Researcher: How does a minibinder grip a site that combines an exposed strand edge, greasy side chains and scattered charges? The target is a methyltransferase from Actinomycetes.

Target sequence: MGFDRLEEIVADAREQGWFVEGSANDEQLAFLRAAAAGVEVRQIAEIGFNAGFSSHAFLDANPGARVTSFDLAEHQYVSAAKKHIDEEFPGRHTLIAGDSLETVPQFGDSEPDQRFDLIFIDGGHTYDIARADITNMRRLAHEKTVLIFDDLPAGMPQITSRVRSAEHAGHSGRRA

Starting binder: MSDLKIIIMGRTSDDFLRKLMKDFGLDIVHVLYIDDDGDVILDTRRLNDDGKVTVIKSEIIRKR

Predicted structure:
């Protein structure tokens, strides 16, 4: 399946020392697939494309769905994952690059009739960012929309290789 | 419409849930997590008038 190629992209990025966000375990991915599988789920929004695992799960679980992802899209592994998603699911995925605090409201202004049946928000940021992302997505919801928020602890999550570099430089381990 | 259905994935803190539920005016949220046995659990959690968040329902939705 094309999912294995996403795992290879992530492994390569981590070996190069990049921070890779948005990974999910198999049970969370199974839940996301189940949430997306309903015949009434046609339009899916996602804050946090990252390595494409959740987008892949949504698109694979429901051939009738389209996914619109909002991501900073600054890391090279995002581009590689996007290319793979488009190859596997032609015409079914849109990536909107930029800060979601700006791009989601801009999308709502430019597509005033668009509503999403399922909204998935990557966590791992401050509460204020989570609140803003949910607020902005609420404008794009309808009465039956399900919003899934992936909650990570407050703080600054780091990939293993960056944590390892900090541990190597850190003496008592008290640095963020 | 004030009734956005929110499902939190992960083991979240009561402080995070309380702030979220108050800010969005939500009496109910759902929390999905994997317990120590590997089962996928879906909680229904309520924000009470005293500010505490309580689990009013727990379901095993997938056994390992």
């Amino acid at each position: 399946m094309g999912f294995d190629r996403l795992e290879e992209i992530v492994a390569d990025a981590r070996e190069q020392g990049w921070f890779v966000e948005g990974s999910a375990n198999d049970e969370q991915l199974a839940f996301l697939r189940a949430a997306a599988a309903g015949v009434e789920v046609r339009q899916i929004a996602e804050i946090g494309f990252n390595a494409g695992f959740s987008s892949h799960a949504f698109l694979d679980a429901n051939p009738g769905a389209r996914v619109t992802s909002f991501d900073l899209a600054e890391h090279q592994y995002v581009s590689a994952a996007k290319k793979h998603i488009d190859e596997e699911f032609p015409g079914r995925h849109t990536l909107i690059a930029g800060d979601s605090l700006e791009t989601v409201p801009q999308f709502g202004d430019s597509e005033p009739d668009q509503r999403f049946d399922l909204i998935f928000i990557d966590g791992g940021h401050t509460y204020d960012i989570a609140r803003a992302d949910i607020t902005n997505m609420r404008r794009l919801a309808h009465e039956k929309t399900v919003l899934i928020f992936d909650d990570l602890p407050a703080g600054m999550p780091q990939i293993t290789s960056r944590v390892r570099s900090a541990e190597h430089a850190g003496h008592s381990g008290r640095r963020a | 419409m004030s009734d956005l259905k929110i499902i939190i994935m992960g083991r979240t803190s009561d402080d995070f849930l309380r702030k979220l539920m108050k800010d969005f005016g939500l009496d109910i949220v759902h929390v999905l997590y994997i317990d120590d046995d590997g089962d996928v659990i879906l909680d229904t959690r309520r924000l009470n008038d005293d500010g505490k968040v309580t689990v009013i329902k727990s379901e095993i939705i997938r056994k390992r």

Modeller: The binder's first strand pairs with the target's backbone around L147 and F149, while its helix rests against target Y127 and R131. Every structure and outcome here is a model's prediction, and no binding has been measured.

Researcher: What do M9→E in the first strand and L20→E in the helix do?

Modeller: The design ranks far lower, with no reliable pose. M9 sat among target Q28, F31, L32 and I148, and L20 against Y127. Burying carboxylates there is probably costly, though either edit could be responsible.

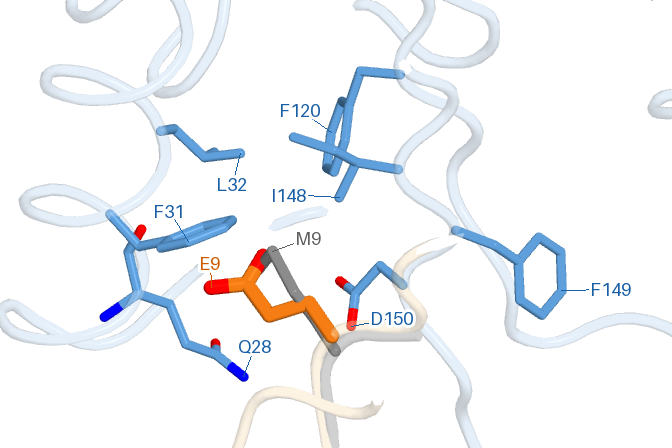
M9→E, overlaid on the earlier pose near target F31, L32 and I148, with the old side chain gray, the new orange and target residues blue. These views use one predicted model apiece and draw its polar contacts as dashes; the text counts only contacts that most of the models share.

Researcher: And F24→W, in the helix?

Modeller: Predicted affinity is much lower. F24 nestled against target R131, I134 and T135. Tryptophan trades T135 for F149 and the pose shifts, suggesting the larger ring fits poorly.

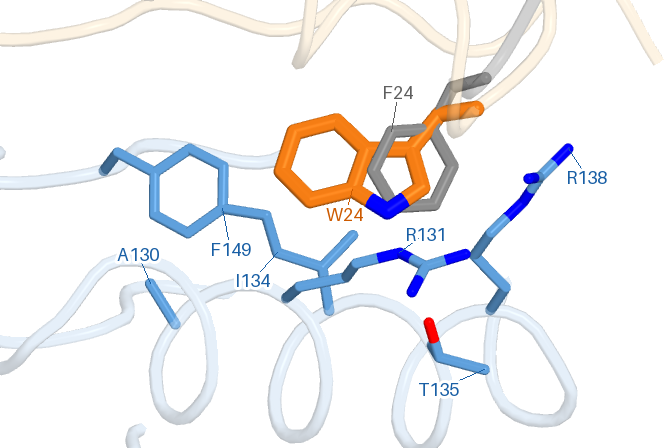
F24→W beside target R131, I134, T135 and F149.

Researcher: What about F24→K?

Modeller: It is predicted to bind far worse. Lysine hydrogen-bonds to target T135 and R138 but leaves I134. Polar contacts apparently cannot replace the ring's packing, especially with a positive charge between arginines.

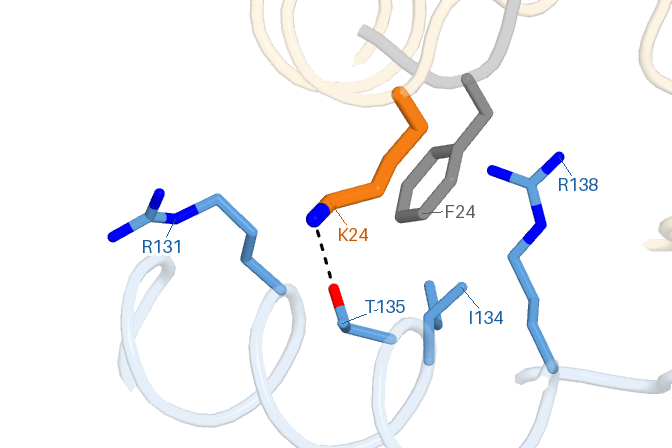
F24→K among target R131, I134, T135 and R138.

Researcher: L4→I, in the opening loop?

Modeller: The ranking is essentially unchanged. Both isomers lie against target R138 and L147, so the branch point seems unimportant. The starting binder remains the parent sequence.

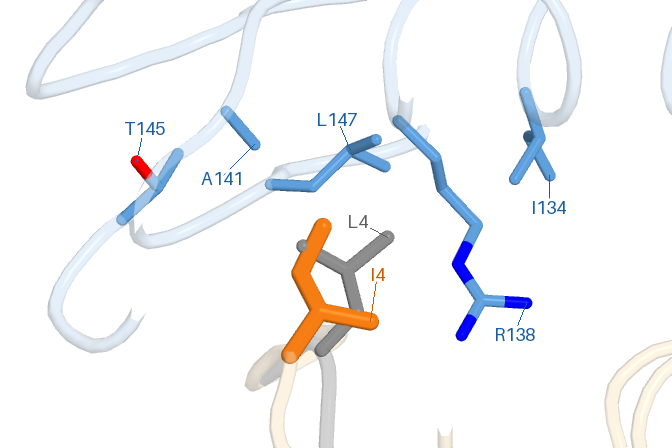
L4→I near target R138 and L147.

Researcher: How about two loop edits, S2→D and T12→L?

Modeller: Together they rank lower. S2 had no steady partner, whereas aspartate brings negative charge near target E143. Leucine still touches target D151 but loses threonine's hydrogen bond, and the pose moves. Repulsion is a plausible contributor, though neither edit is isolated.

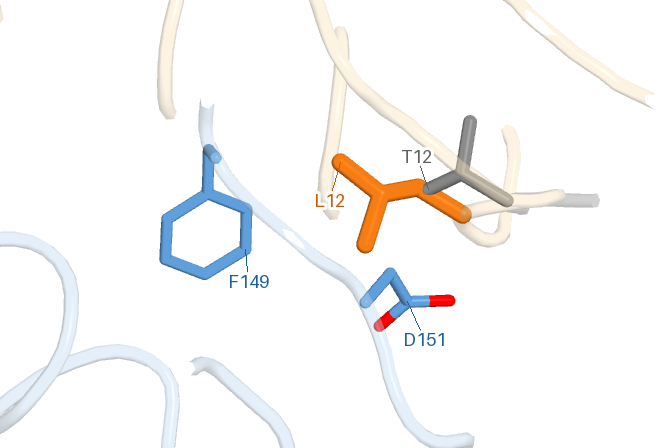
T12→L near target F149 and D151.

Researcher: R11→H in the loop, with R62→K in the fourth strand?

Modeller: This design ranks higher and becomes the parent sequence. The contacts don't explain why: position 11 only grazes target D151 either way, lysine gives up arginine's faint touch on A30, and binder I8 loses target F149.

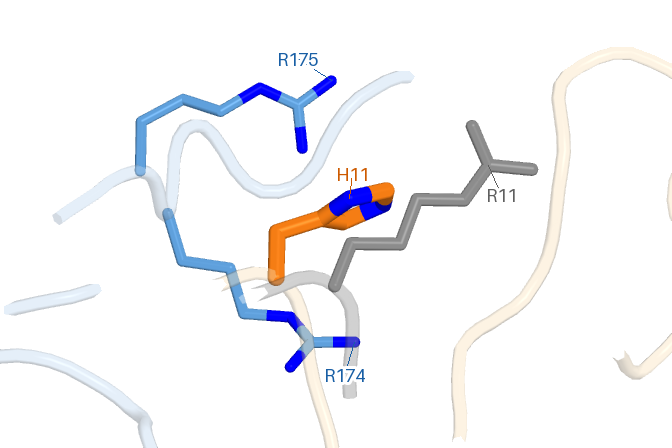
R11→H with target R174 and R175.

Researcher: What happens with D3→K and T12→P, both in loops?

Modeller: Predicted affinity is higher, and both edits carry forward. Position 3 has no stable contact before or after. Proline gives up the hydrogen bond to target D151, so that bond looks dispensable. Binder I8 regains target F149, and binder S2 meets E143. Proline may stiffen the loop, but the credit cannot be divided.

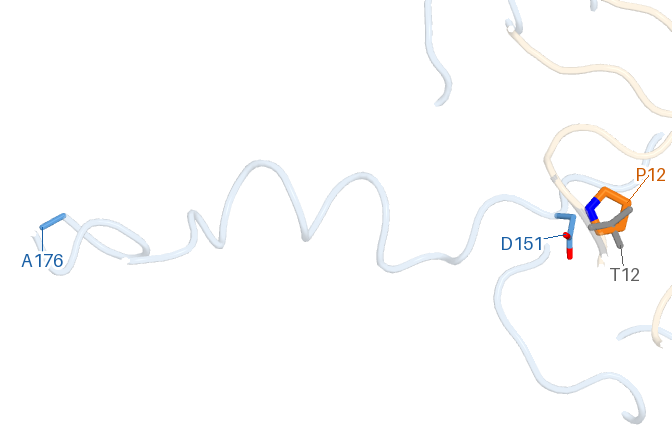
T12→P near target D151 and A176.

Researcher: I6→L in the first strand, plus L32→M in the binder's second?

Modeller: They leave predicted affinity about level and are not kept. Position 6 stays on target L147, while methionine adds Q28 to the existing F31 contact. These conservative swaps seem to preserve the fit.

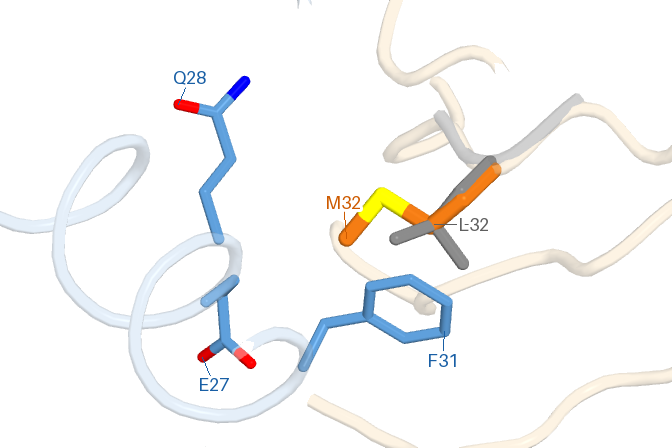
Binder L32→M beside target E27, Q28 and F31.

Researcher: And I6→M with L20→Y?

Modeller: That pair ranks much lower. Methionine keeps target L147, but tyrosine moves to I134, abandoning leucine's packing and backbone-mediated hydrogen bond with Y127. This points toward position 20 without proving it.

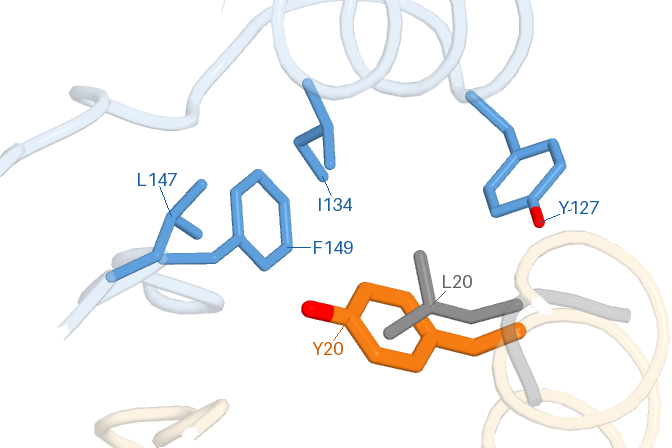
L20→Y near target Y127, I134 and F149.

Researcher: M9→Y, together with F16→Y in the helix?

Modeller: The design is predicted to bind worse. Y16 retains phenylalanine's partners, target Y127 and F149. Y9 keeps the strand pairing but exchanges target L32 and I148 for L152. A rigid ring may not reach where methionine does.

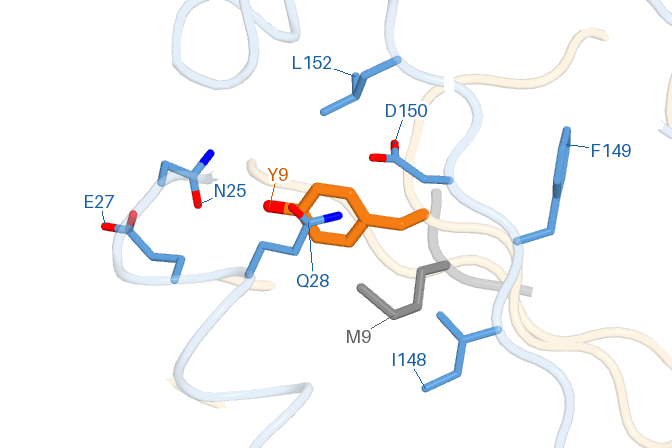
M9→Y near target Q28, I148 and L152.

Researcher: What does I8→V do in the first strand?

Modeller: It makes little difference to the ranking. Isoleucine leaned on target F149 and D151, which the shorter valine only brushes, so that packing probably matters little. The parent sequence stands.

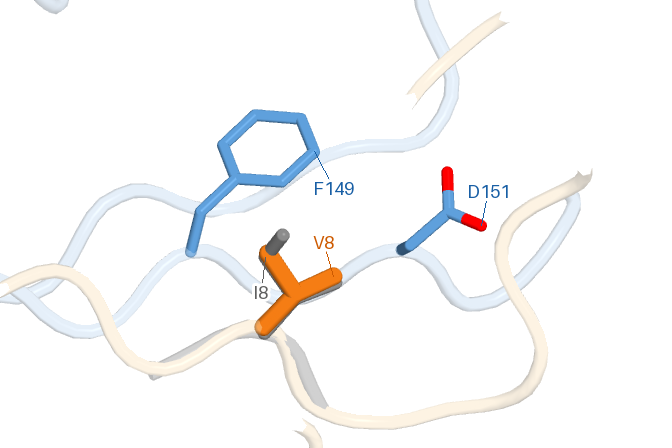
I8→V beside target F149 and D151.

Researcher: And binder L32→W?

Modeller: It ranks higher, giving a new parent sequence. Leucine touched only target F31, whereas tryptophan spreads across E27, Q28, F31 and L152. Binder M9 also gains a backbone hydrogen bond to target L152. The broad ring likely covers surface that leucine left open, and here the edit acts alone.

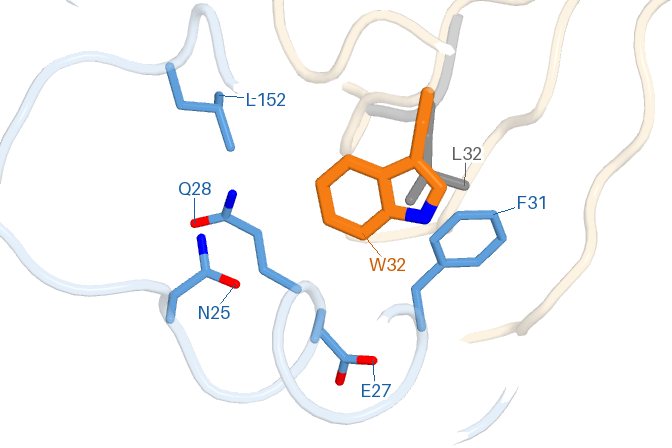
Binder L32→W against target E27, Q28, F31 and L152.

Researcher: How do I6→N and F24→H fare?

Modeller: Predicted affinity is far lower. Asparagine nearly loses isoleucine's hold on target L147. Histidine still touches R131, I134 and R138, and hydrogen-bonds to T135 and R131's backbone, yet the pose shifts. Both edits put polar groups on greasy surface, which may cost more than those bonds repay.

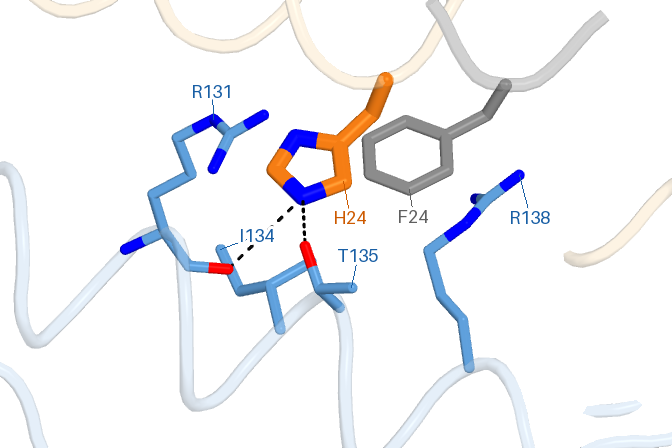
F24→H among target R131, I134, T135 and R138.

Researcher: L20→Y with V40→T, in the third strand?

Modeller: The result ranks far lower. Tyrosine again leaves target Y127 for I134, and threonine loses valine's contact with E27. Binder F16 and K19 also lose interactions. With different companion edits giving the same outcome, Y20 probably disturbs how the helix sits.

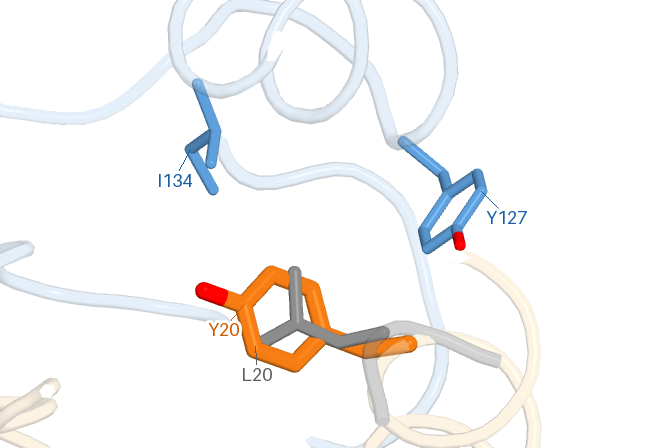
L20→Y with target Y127 and I134.

Researcher: What about M9→I?

Modeller: Predicted affinity holds steady, and M9 stays. Isoleucine loses target L32 and the backbone bond to L152, but keeps Q28, F31 and I148 and adds D150. Another aliphatic side chain apparently serves.

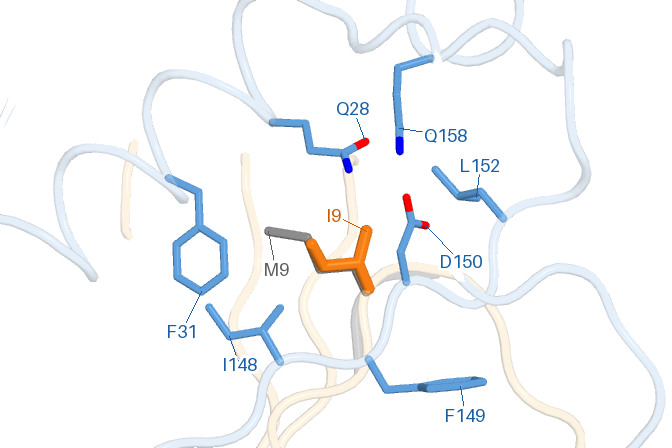
M9→I near target F31, I148 and D150, with the old binder overlaid on the new pose.

Researcher: And I7→V, in the same strand?

Modeller: It ranks about the same and is not adopted. Valine lets go of target V146 and I148 but preserves F31 and the backbone bonds to L147 and F149, which may be the more important part.

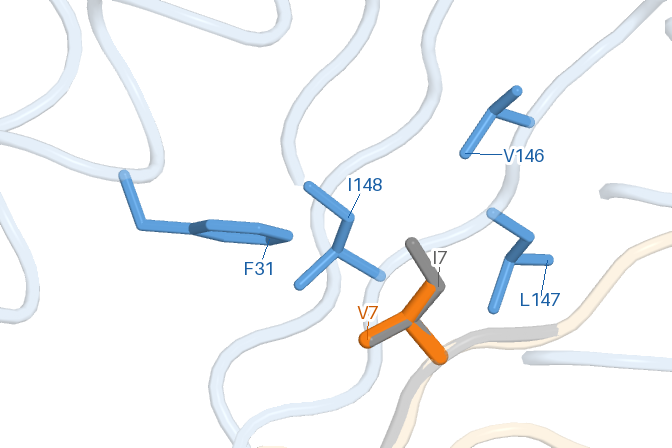
I7→V near target F31, V146 and I148.

Researcher: M9→Y with K19→M, in the helix?

Modeller: This combination ranks lower. M19 maintains lysine's contacts with target Y127. Y9 hydrogen-bonds to target Q28's backbone but again loses L32 and I148, while binder W32 loses Q28. The recurrence suggests that tyrosine suits this recess poorly.

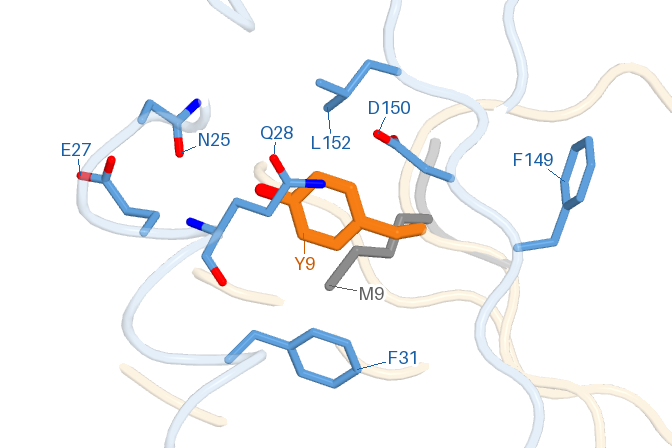
M9→Y near target Q28, F31 and L152.

Researcher: What about I6→F with I34→G, in the second strand?

Modeller: They are predicted to bind worse. Phenylalanine extends from target L147 to I134 and F149, though binder I8 loses F149. Glycine replaces packing on E27 with a backbone bond to target I159. Crowding by the ring or a floppier strand could each explain it.

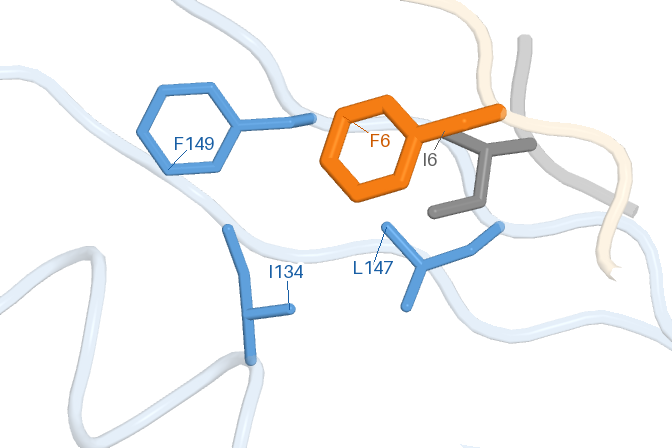
I6→F against target I134, L147 and F149.

Researcher: Which design is best overall?

Modeller: The one carrying D3→K, R11→H, T12→P, L32→W and R62→K. It ranks far higher than the start, with a confidently predicted interface in which binder K62 now forms a salt bridge with target E27.

Final binder: MSKLKIIIMGHPSDDFLRKLMKDFGLDIVHVWYIDDDGDVILDTRRLNDDGKVTVIKSEIIKKR

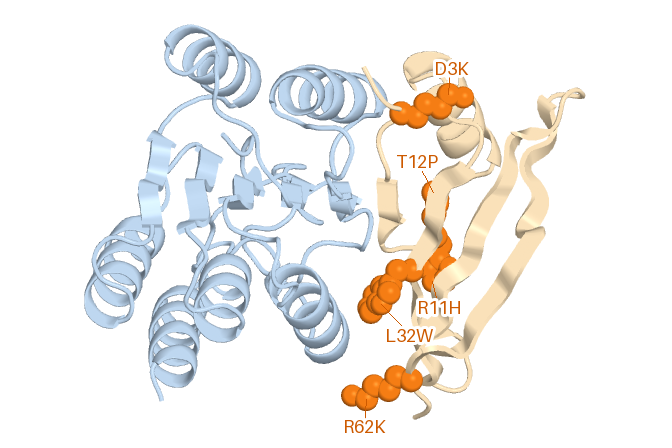
The final complex, with target pale blue, binder pale orange and side chains that differ from the start as orange spheres.

Researcher: So what does this target want?

Modeller: The predictions favor a strand that pairs through binder positions 5, 7 and 9 with the target's L147 to L152 stretch. They favor aliphatic side chains at 6, 7 and 9, with valine tolerated at 7 and 8, and tryptophan at binder position 32 over target F31 and L152. On the helix, they favor L20 against target Y127 and F24 against R131, I134 and T135. Binder F16 on target F149 and the D23 salt bridge to target R131 are present in both the starting and final designs, though neither is tested alone.

The clearest things to avoid are tryptophan and lysine at 24. Paired edits also caution against histidine there, tyrosine or glutamate at 9 or 20, asparagine at 6, and negative charge near target E143. Well-fitted nonpolar packing appears to count for more here than extra hydrogen bonds.